Our target is a protein from Clostridia that contains a ribosomal protein eL8/eL30/eS12/Gadd45 domain. The site combines the end of a central helix, the stretch that follows it, and the C-terminal helix and tail.

Here is the target: MDKFLNFLGLTKRAGKLLEGYNKCEEEMKRSKIYLFIFSNSISNRSKDKFVKYCEQYDIPYIDNFSKEELGYSVGRCEINILGVTDENMAEKLLSYSNNN

And here is our starting binder, a 126-residue nanobody: QVQLQESGGGLVQAGGSLRLSCAASGRTSGNFLMGWYRQAPGKEREFVATILWTGSTNYADSVKGRFTISRDNAKNTVYLQMNSLKPEDTAVYYCAAFGRRLTGIGTQPPSEVDYWGQGTQVTVSS

Predicted structure:
């Protein structure tokens, strides 16, 4: 999994990563988000709006990382929600999540 | 709701080949990961292969190099080309689809599958 988390850091450095509930909520009204990443500890209440959005617009999401793993990959202590705003980078992240 | 229908199963000699197809119907636009599982008599259903919408694939070690998963997104169909078949490959093969939630890395256990097909029998004679 190091490849996924390392590439998440690259996604941030490229300016293609939305970090946190408020940023994701604000930006999903303005532009296309290609992948959501939730921590495995995010509350259902916090997650619900984004999952409904994903269902409506056929956006994939993953939710199997801890908030600490996600946070560390982007230079934070923890984070519960990330959004990827670049299609090619989202596809790369998805490919790393599928490989064994 | 997604419905899956497998076809292409049958009887084949060891060393032979078969190609399975799985047609998806219903609301298929959100099926980002699809795959094949198999269940031999008296055994638990096991992972065979998965494929993402983007074409990225994952295989069980027992089938690597012999089986190839592919998909045609326009037809909402996924395929399993099975070459160099062995008697040990005898099983009911099930098509599987996953919703927009993807469970992460590596092999997807059967408990993570959102939609199952009815299954198609593959029998490999020695």

Numbering runs sequentially along each chain, with no antibody scheme. Every structure and every effect of a sequence change is inferred by computation, and none is measured. Each mutant is built on the best design so far, the current lead, and compared with it.

## Mutant 1: R101K

With R101K, predicted binding weakens, so we keep the starting design. In the binder's CDR3, Arg101 rests against the target's Tyr61 and forms a salt bridge with Asp63, despite the target's positive Lys47 nearby. Lysine keeps the charge, yet the mutant has no reliable placement, suggesting that charge alone is insufficient in this background.

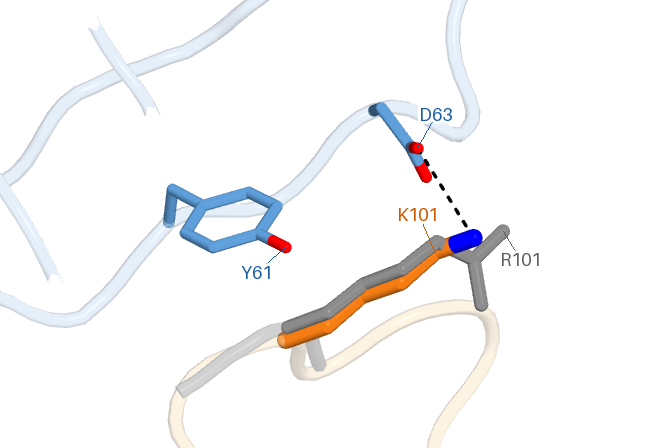
R101K beside target Tyr61 and Asp63, with the old side chain gray, the new one orange and the target's residues blue. These views use one predicted model apiece and draw its polar contacts as dashes; some don't hold up in repeat predictions, and the text doesn't count them.

## Mutant 2: L33T+G106T

When L33T+G106T is applied, binding is expected to weaken sharply, and we drop both edits. Leu33 in CDR1 only grazes the target's Asn98, while Gly106 in CDR3 makes a backbone hydrogen bond with the target's Asn99. The new complex is too uncertain to show which threonine does the damage.

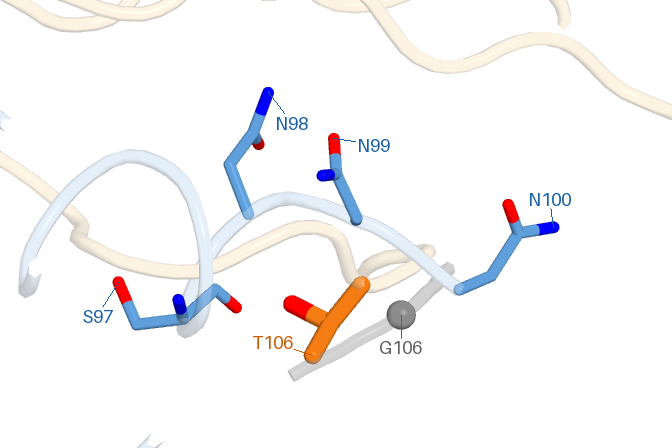
G106T laid onto the earlier design's pose, near target Ser97 through Asn100.

## Mutant 3: L52N+R100K

The L52N+R100K mutant is predicted to be a far worse binder than the current lead, which stays. Leu52 in CDR2 lies against target Leu94 and Asn98. Binder Arg100 pairs with target Asp58, leans on Glu55, Ile59 and Tyr61, and bonds to Tyr61 backbone to backbone. No dependable arrangement emerges for the mutant. Lost hydrophobic contact and altered salt-bridge geometry are both plausible causes.

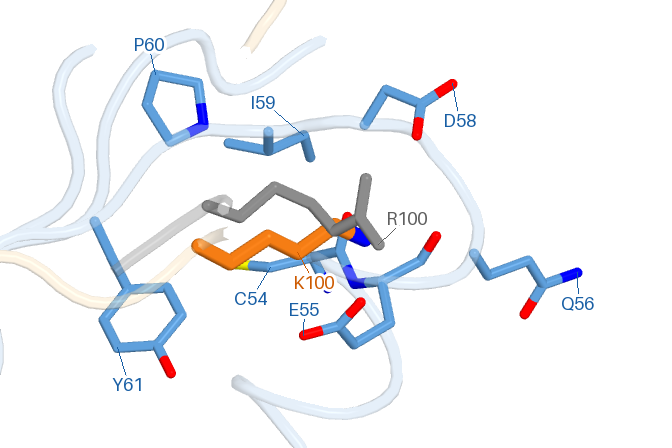
R100K superimposed on the earlier pose, among target residues including Glu55, Asp58 and Tyr61.

## Mutant 4: S56I

Relative to the current lead, S56I makes the modelled interaction weaker, and we set it aside. Ser56 in CDR2 touches target Ser95, and its backbone hydrogen-bonds to target Asn98. Isoleucine adds branched, nonpolar bulk, but without a trustworthy structure the contacts don't explain the loss.

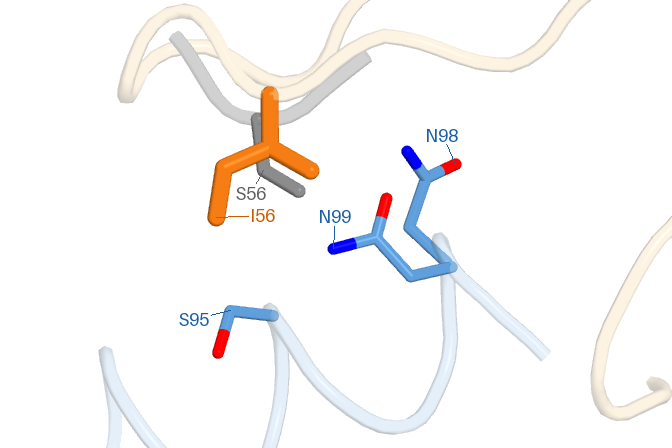
S56I with target Ser95, Asn98 and Asn99.

## Mutant 5: T54I+S56D+T103V

As a result of T54I+S56D+T103V, much predicted affinity is lost, so none of these edits is kept. Binder Thr54 and Ser56 sit against Glu91 and Ser95 on the target's last helix, while binder Thr103 just brushes target Asn64. The mutant cannot be placed with confidence. An aspartate near Glu91 might be repelled, though three simultaneous edits leave the cause open.

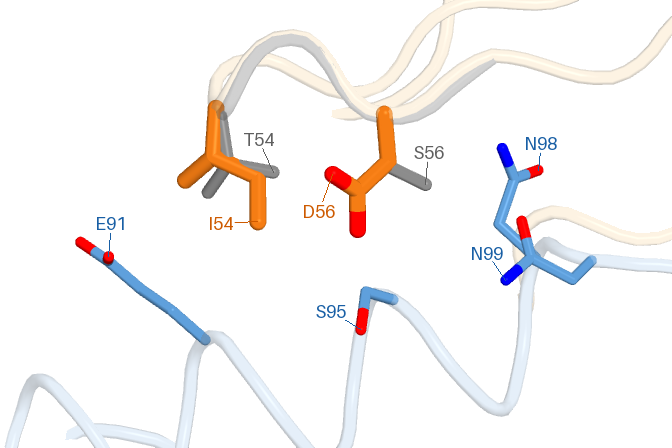
T54I+S56D laid onto the earlier pose, facing target Glu91, Ser95, Asn98 and Asn99.

## Mutant 6: R101P

With R101P, computed binding weakens greatly, and the lead is unchanged. Proline cannot reproduce the arginine's salt bridge to target Asp63, and no clear binding mode remains. It also constrains the backbone between binder residues 100 and 102, which may disturb their hydrogen bonds to target Tyr61.

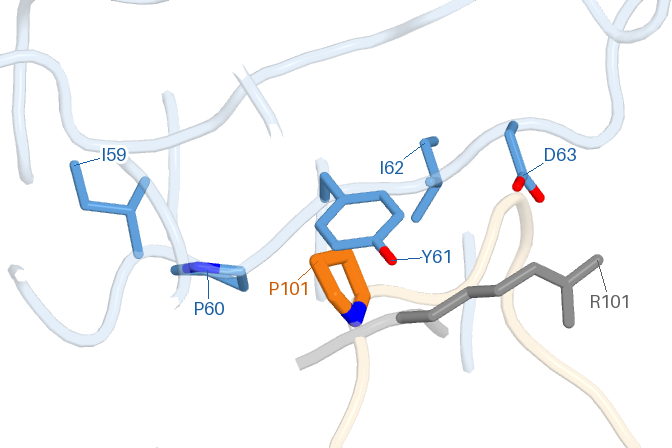
R101P overlaid on the earlier pose, along target Ile59 through Asp63.

## Mutant 7: I105A

When I105A is applied, binding is expected to persist about unchanged. Ile105 in CDR3 nestles against target Met1 and Ser97 and shares a backbone hydrogen bond with the latter. Alanine only skims target Asn64 and Ser97, but binder Leu52 picks up contact with target Ser95. The large side chain looks dispensable here, though with nothing gained we keep it.

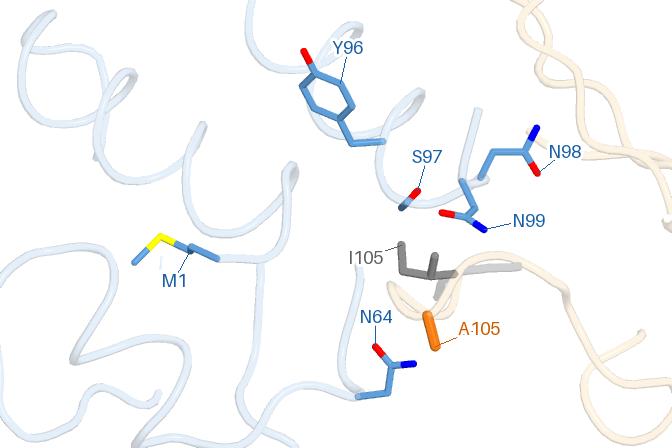
I105A amid target Met1, Asn64 and Tyr96 through Asn99.

## Mutant 8: N58D+R101L

The N58D+R101L mutant is modelled as a far worse binder than the current lead and goes no further. Asn58 in CDR2 hydrogen-bonds to target Asn100 and the backbone of target Asn98. Aspartate lacks its donor group, and leucine at 101 cannot pair with target Asp63. Either loss could matter, and the new contacts are unresolved.

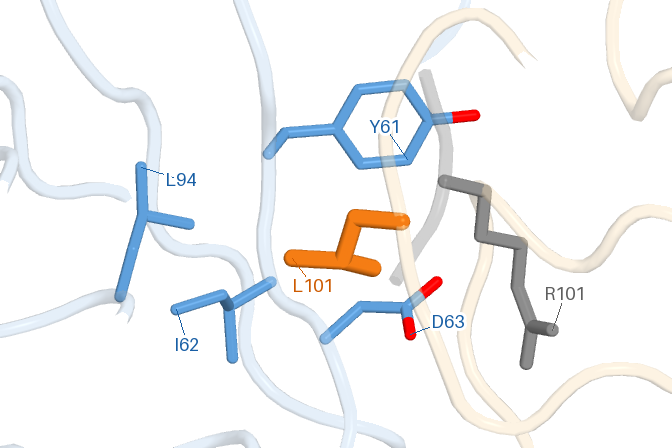
R101L with target Tyr61, Ile62, Asp63 and Leu94.

## Mutant 9: Q108R

Relative to the current lead, Q108R makes the predicted interaction stronger. Gln108 in CDR3 has no lasting contact with the target, whereas arginine hydrogen-bonds to the backbone of target Ser97. Its longer reach probably helps, and the C-terminal end of a helix generally suits a positive donor. This mutant becomes the lead.

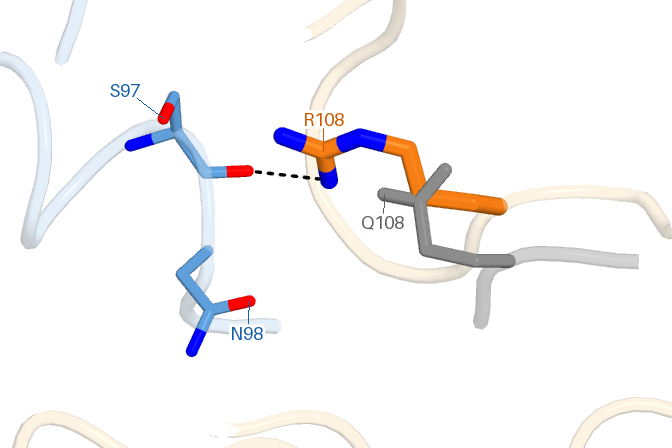
Q108R beside target Ser97 and Asn98.

## Mutant 10: R101K

As a result of R101K, now made alongside Arg108, predicted affinity is lost, and the lead stands. Arginine's contacts with target Tyr61 and Asp63 again give way to an ill-defined complex. Its broad, flat guanidinium group may fit this version of the loop better than lysine's amine.

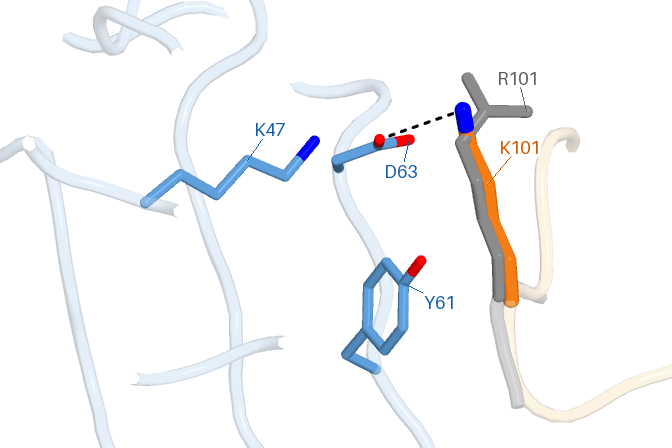
R101K with target Lys47, Tyr61 and Asp63.

## Mutant 11: N58Y+L102W+G106H

With N58Y+L102W+G106H, modelled binding weakens severely, and we discard the set. In the lead, binder Asn58 hydrogen-bonds to the target's Asn98 and Asn100, while binder Leu102 and Gly106 make backbone bonds with target Tyr61 and Ser97, respectively. Three larger rings could crowd these close contacts, but we have no reliable geometry to check.

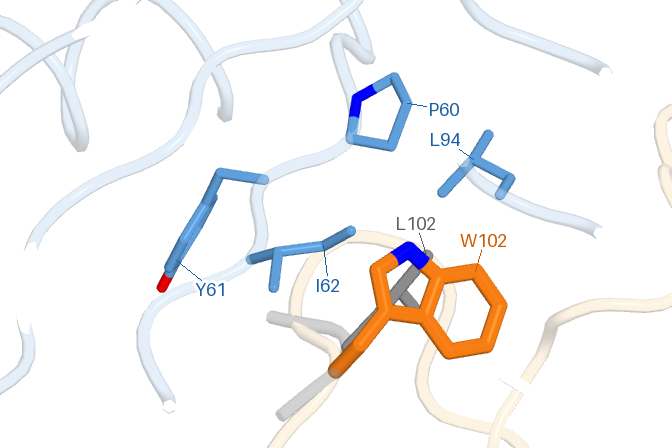
L102W near target Pro60, Tyr61, Ile62 and Leu94.

## Mutant 12: S56D

When S56D is applied alone, binding is expected to weaken sharply, so serine stays. Its contacts with target Ser95 and Asn98 have no clear counterpart in the poorly defined mutant complex. Here aspartate is enough for a large loss, perhaps because its charge is costly to bury against a helix carrying Glu91.

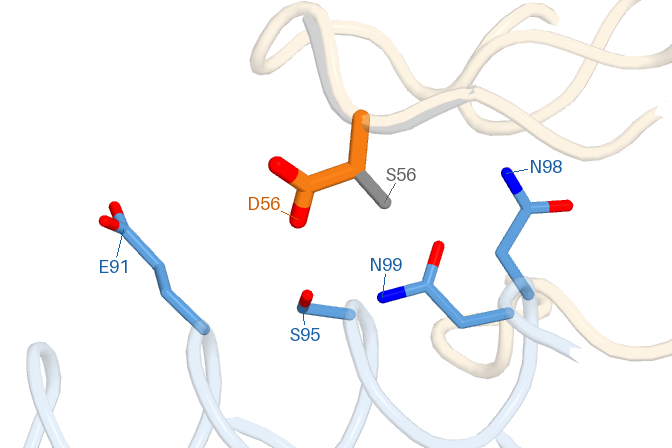
S56D laid onto the earlier pose, with target Glu91, Ser95, Asn98 and Asn99.

## Mutant 13: S56I+R100N+R101K

The S56I+R100N+R101K mutant is predicted to be a better binder than the current lead, and all three edits carry forward. Binder Asn100 gives up the salt bridge to target Asp58 but hydrogen-bonds to the backbone of target Cys54 and Ile59, keeping the bond with Tyr61. Binder Lys101 still pairs with target Asp63, without arginine's close approach to Lys47. Binder Ile56 stays against target Ser95 but loses the bond to Asn98.

Elsewhere, binder Leu102 reaches target Leu94 and binder Thr103 bonds to target Asp63, while binder Thr50 and Arg108 lose their hydrogen bonds to the target. Notice that S56I and R101K each hurt alone. Asn100 may let the interface settle differently, but it is never tried separately, so the credit belongs to the combination.

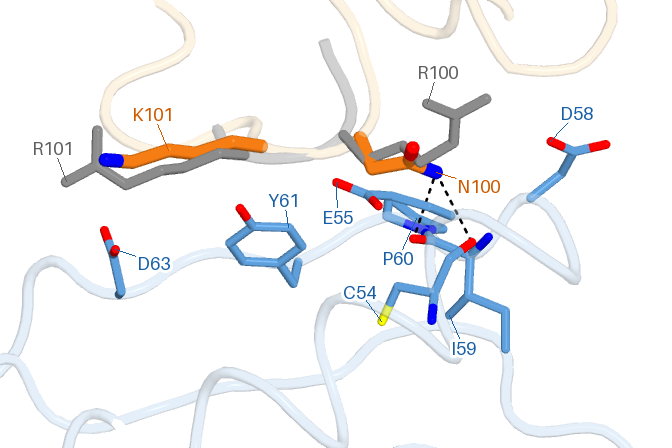
R100N+R101K with target residues including Cys54, Asp58, Ile59, Tyr61 and Asp63.

## Mutant 14: F32V

Relative to the current lead, F32V makes the computed interaction weaker, and phenylalanine stays. Phe32 in CDR1 covers target Asp58, Ile59 and Pro60, and the smaller valine misses Ile59. Other contacts shift too: binder Leu102 leaves target Leu94, while binder Thr54 gains a hydrogen bond to target Glu91. The lost hydrophobic coverage probably outweighs the gains.

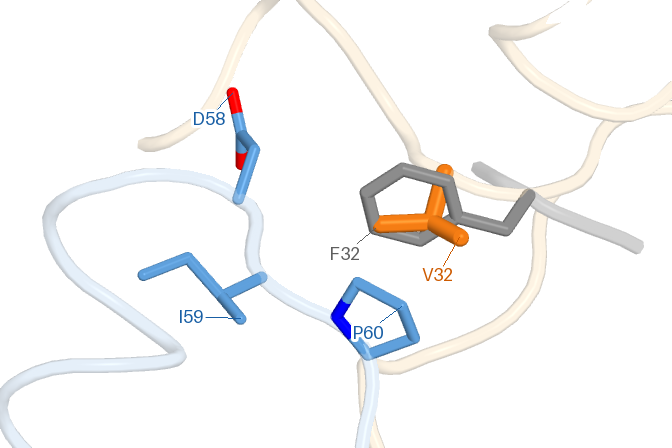
F32V opposite target Asp58, Ile59 and Pro60.

## Mutant 15: T103P+G106N

As a result of T103P+G106N, predicted affinity is gained, giving us a new lead. Yet binder Pro103 abandons threonine's contacts with target Asp63 and Asn64, and binder Asn106 trades glycine's backbone bond to target Asn98 for a glancing touch on target Asn100.

The additions lie elsewhere: binder Ile56 meets target Asn99, and binder Arg108 hydrogen-bonds to target Asn98. Proline may stiffen CDR3 in a useful shape, but the contacts neither fully explain the gain nor separate the two edits.

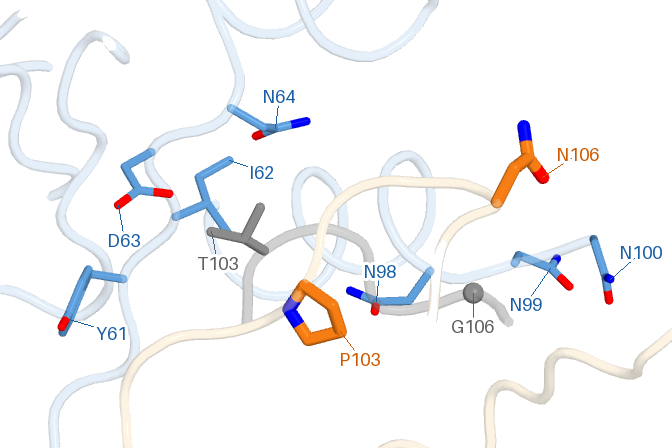
T103P+G106N with target Tyr61 through Asn64 and Asn98 through Asn100.

## Mutant 16: L102D

With L102D, predicted binding weakens drastically, and we retain leucine. Binder Leu102 lies against target Pro60 and Leu94 while its backbone bonds to Tyr61. The mutant finds no convincing fit, probably because this nonpolar patch offers nothing to compensate a buried charge.

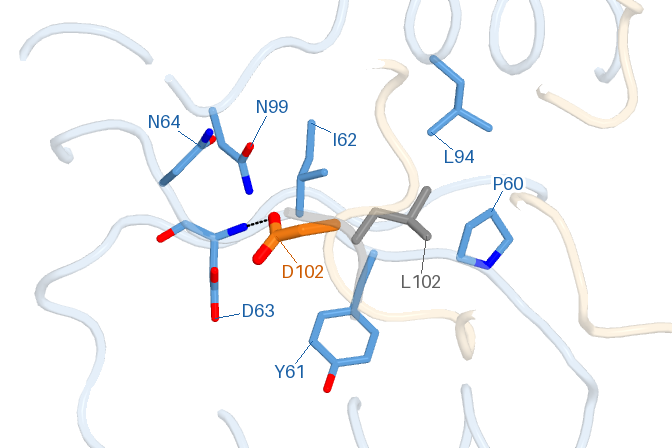
L102D among target residues including Pro60, Tyr61, Ile62 and Leu94.

## Mutant 17: G30E+R108K

When G30E+R108K is applied, binding is expected to weaken, so neither edit is kept. Gly30 in CDR1 scarcely meets target Asp58, and glutamate finds no stable partner. Binder Lys108 still hydrogen-bonds to target Asn98, now at its backbone. Binder Ile105 gains contact with target Met1, but binder Ile56 and Asn58 lose packing against the target's tail. Repulsion from Asp58 or that looser packing could be responsible.

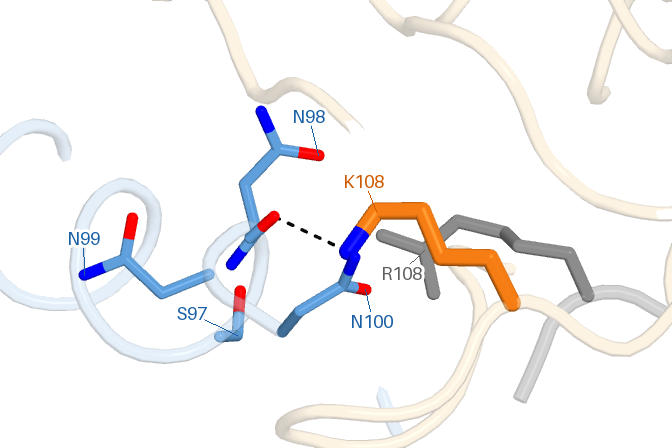
R108K beside target Ser97 through Asn100.

## What this target wants

The best design overall carries S56I+R100N+R101K+T103P+G106N+Q108R. It has a confidently modelled interface and is predicted to bind far better than the start.

Here is its sequence: QVQLQESGGGLVQAGGSLRLSCAASGRTSGNFLMGWYRQAPGKEREFVATILWTGITNYADSVKGRFTISRDNAKNTVYLQMNSLKPEDTAVYYCAAFGNKLPGINTRPPSEVDYWGQGTQVTVSS

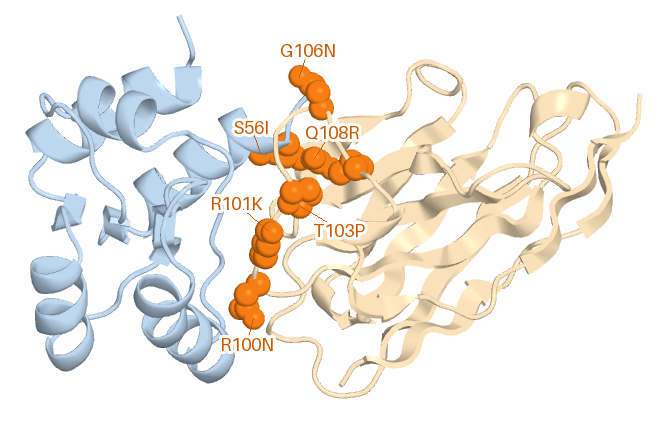
The whole final complex, with the target pale blue, the binder pale orange and the side chains that differ from the start as orange spheres.

The predictions favor a CDR3 whose residues 100 and 102 pair with the backbone of target Tyr61. At binder position 101 they favor a positive charge facing target Asp63, with lysine succeeding only alongside Ile56 and the backbone-binding Asn100. At 102 they favor leucine against target Pro60 and Leu94.

Around that core, they favor a large hydrophobic side chain at 32 to cover target Ile59 and Pro60, and arginine at 108 to reach the end of the last helix. In CDR2, the favored design keeps Leu52, Trp53 and Thr54 against that helix and Asn58 bonded to the tail, though none of these is tested alone. Position 105 appears tolerant of a smaller residue.

The predictions argue against aspartate at 56 or 102, proline at 101, and shrinking Phe32. They also favor judging edits in context, since an edit that costs predicted affinity alone can still belong to a better combination.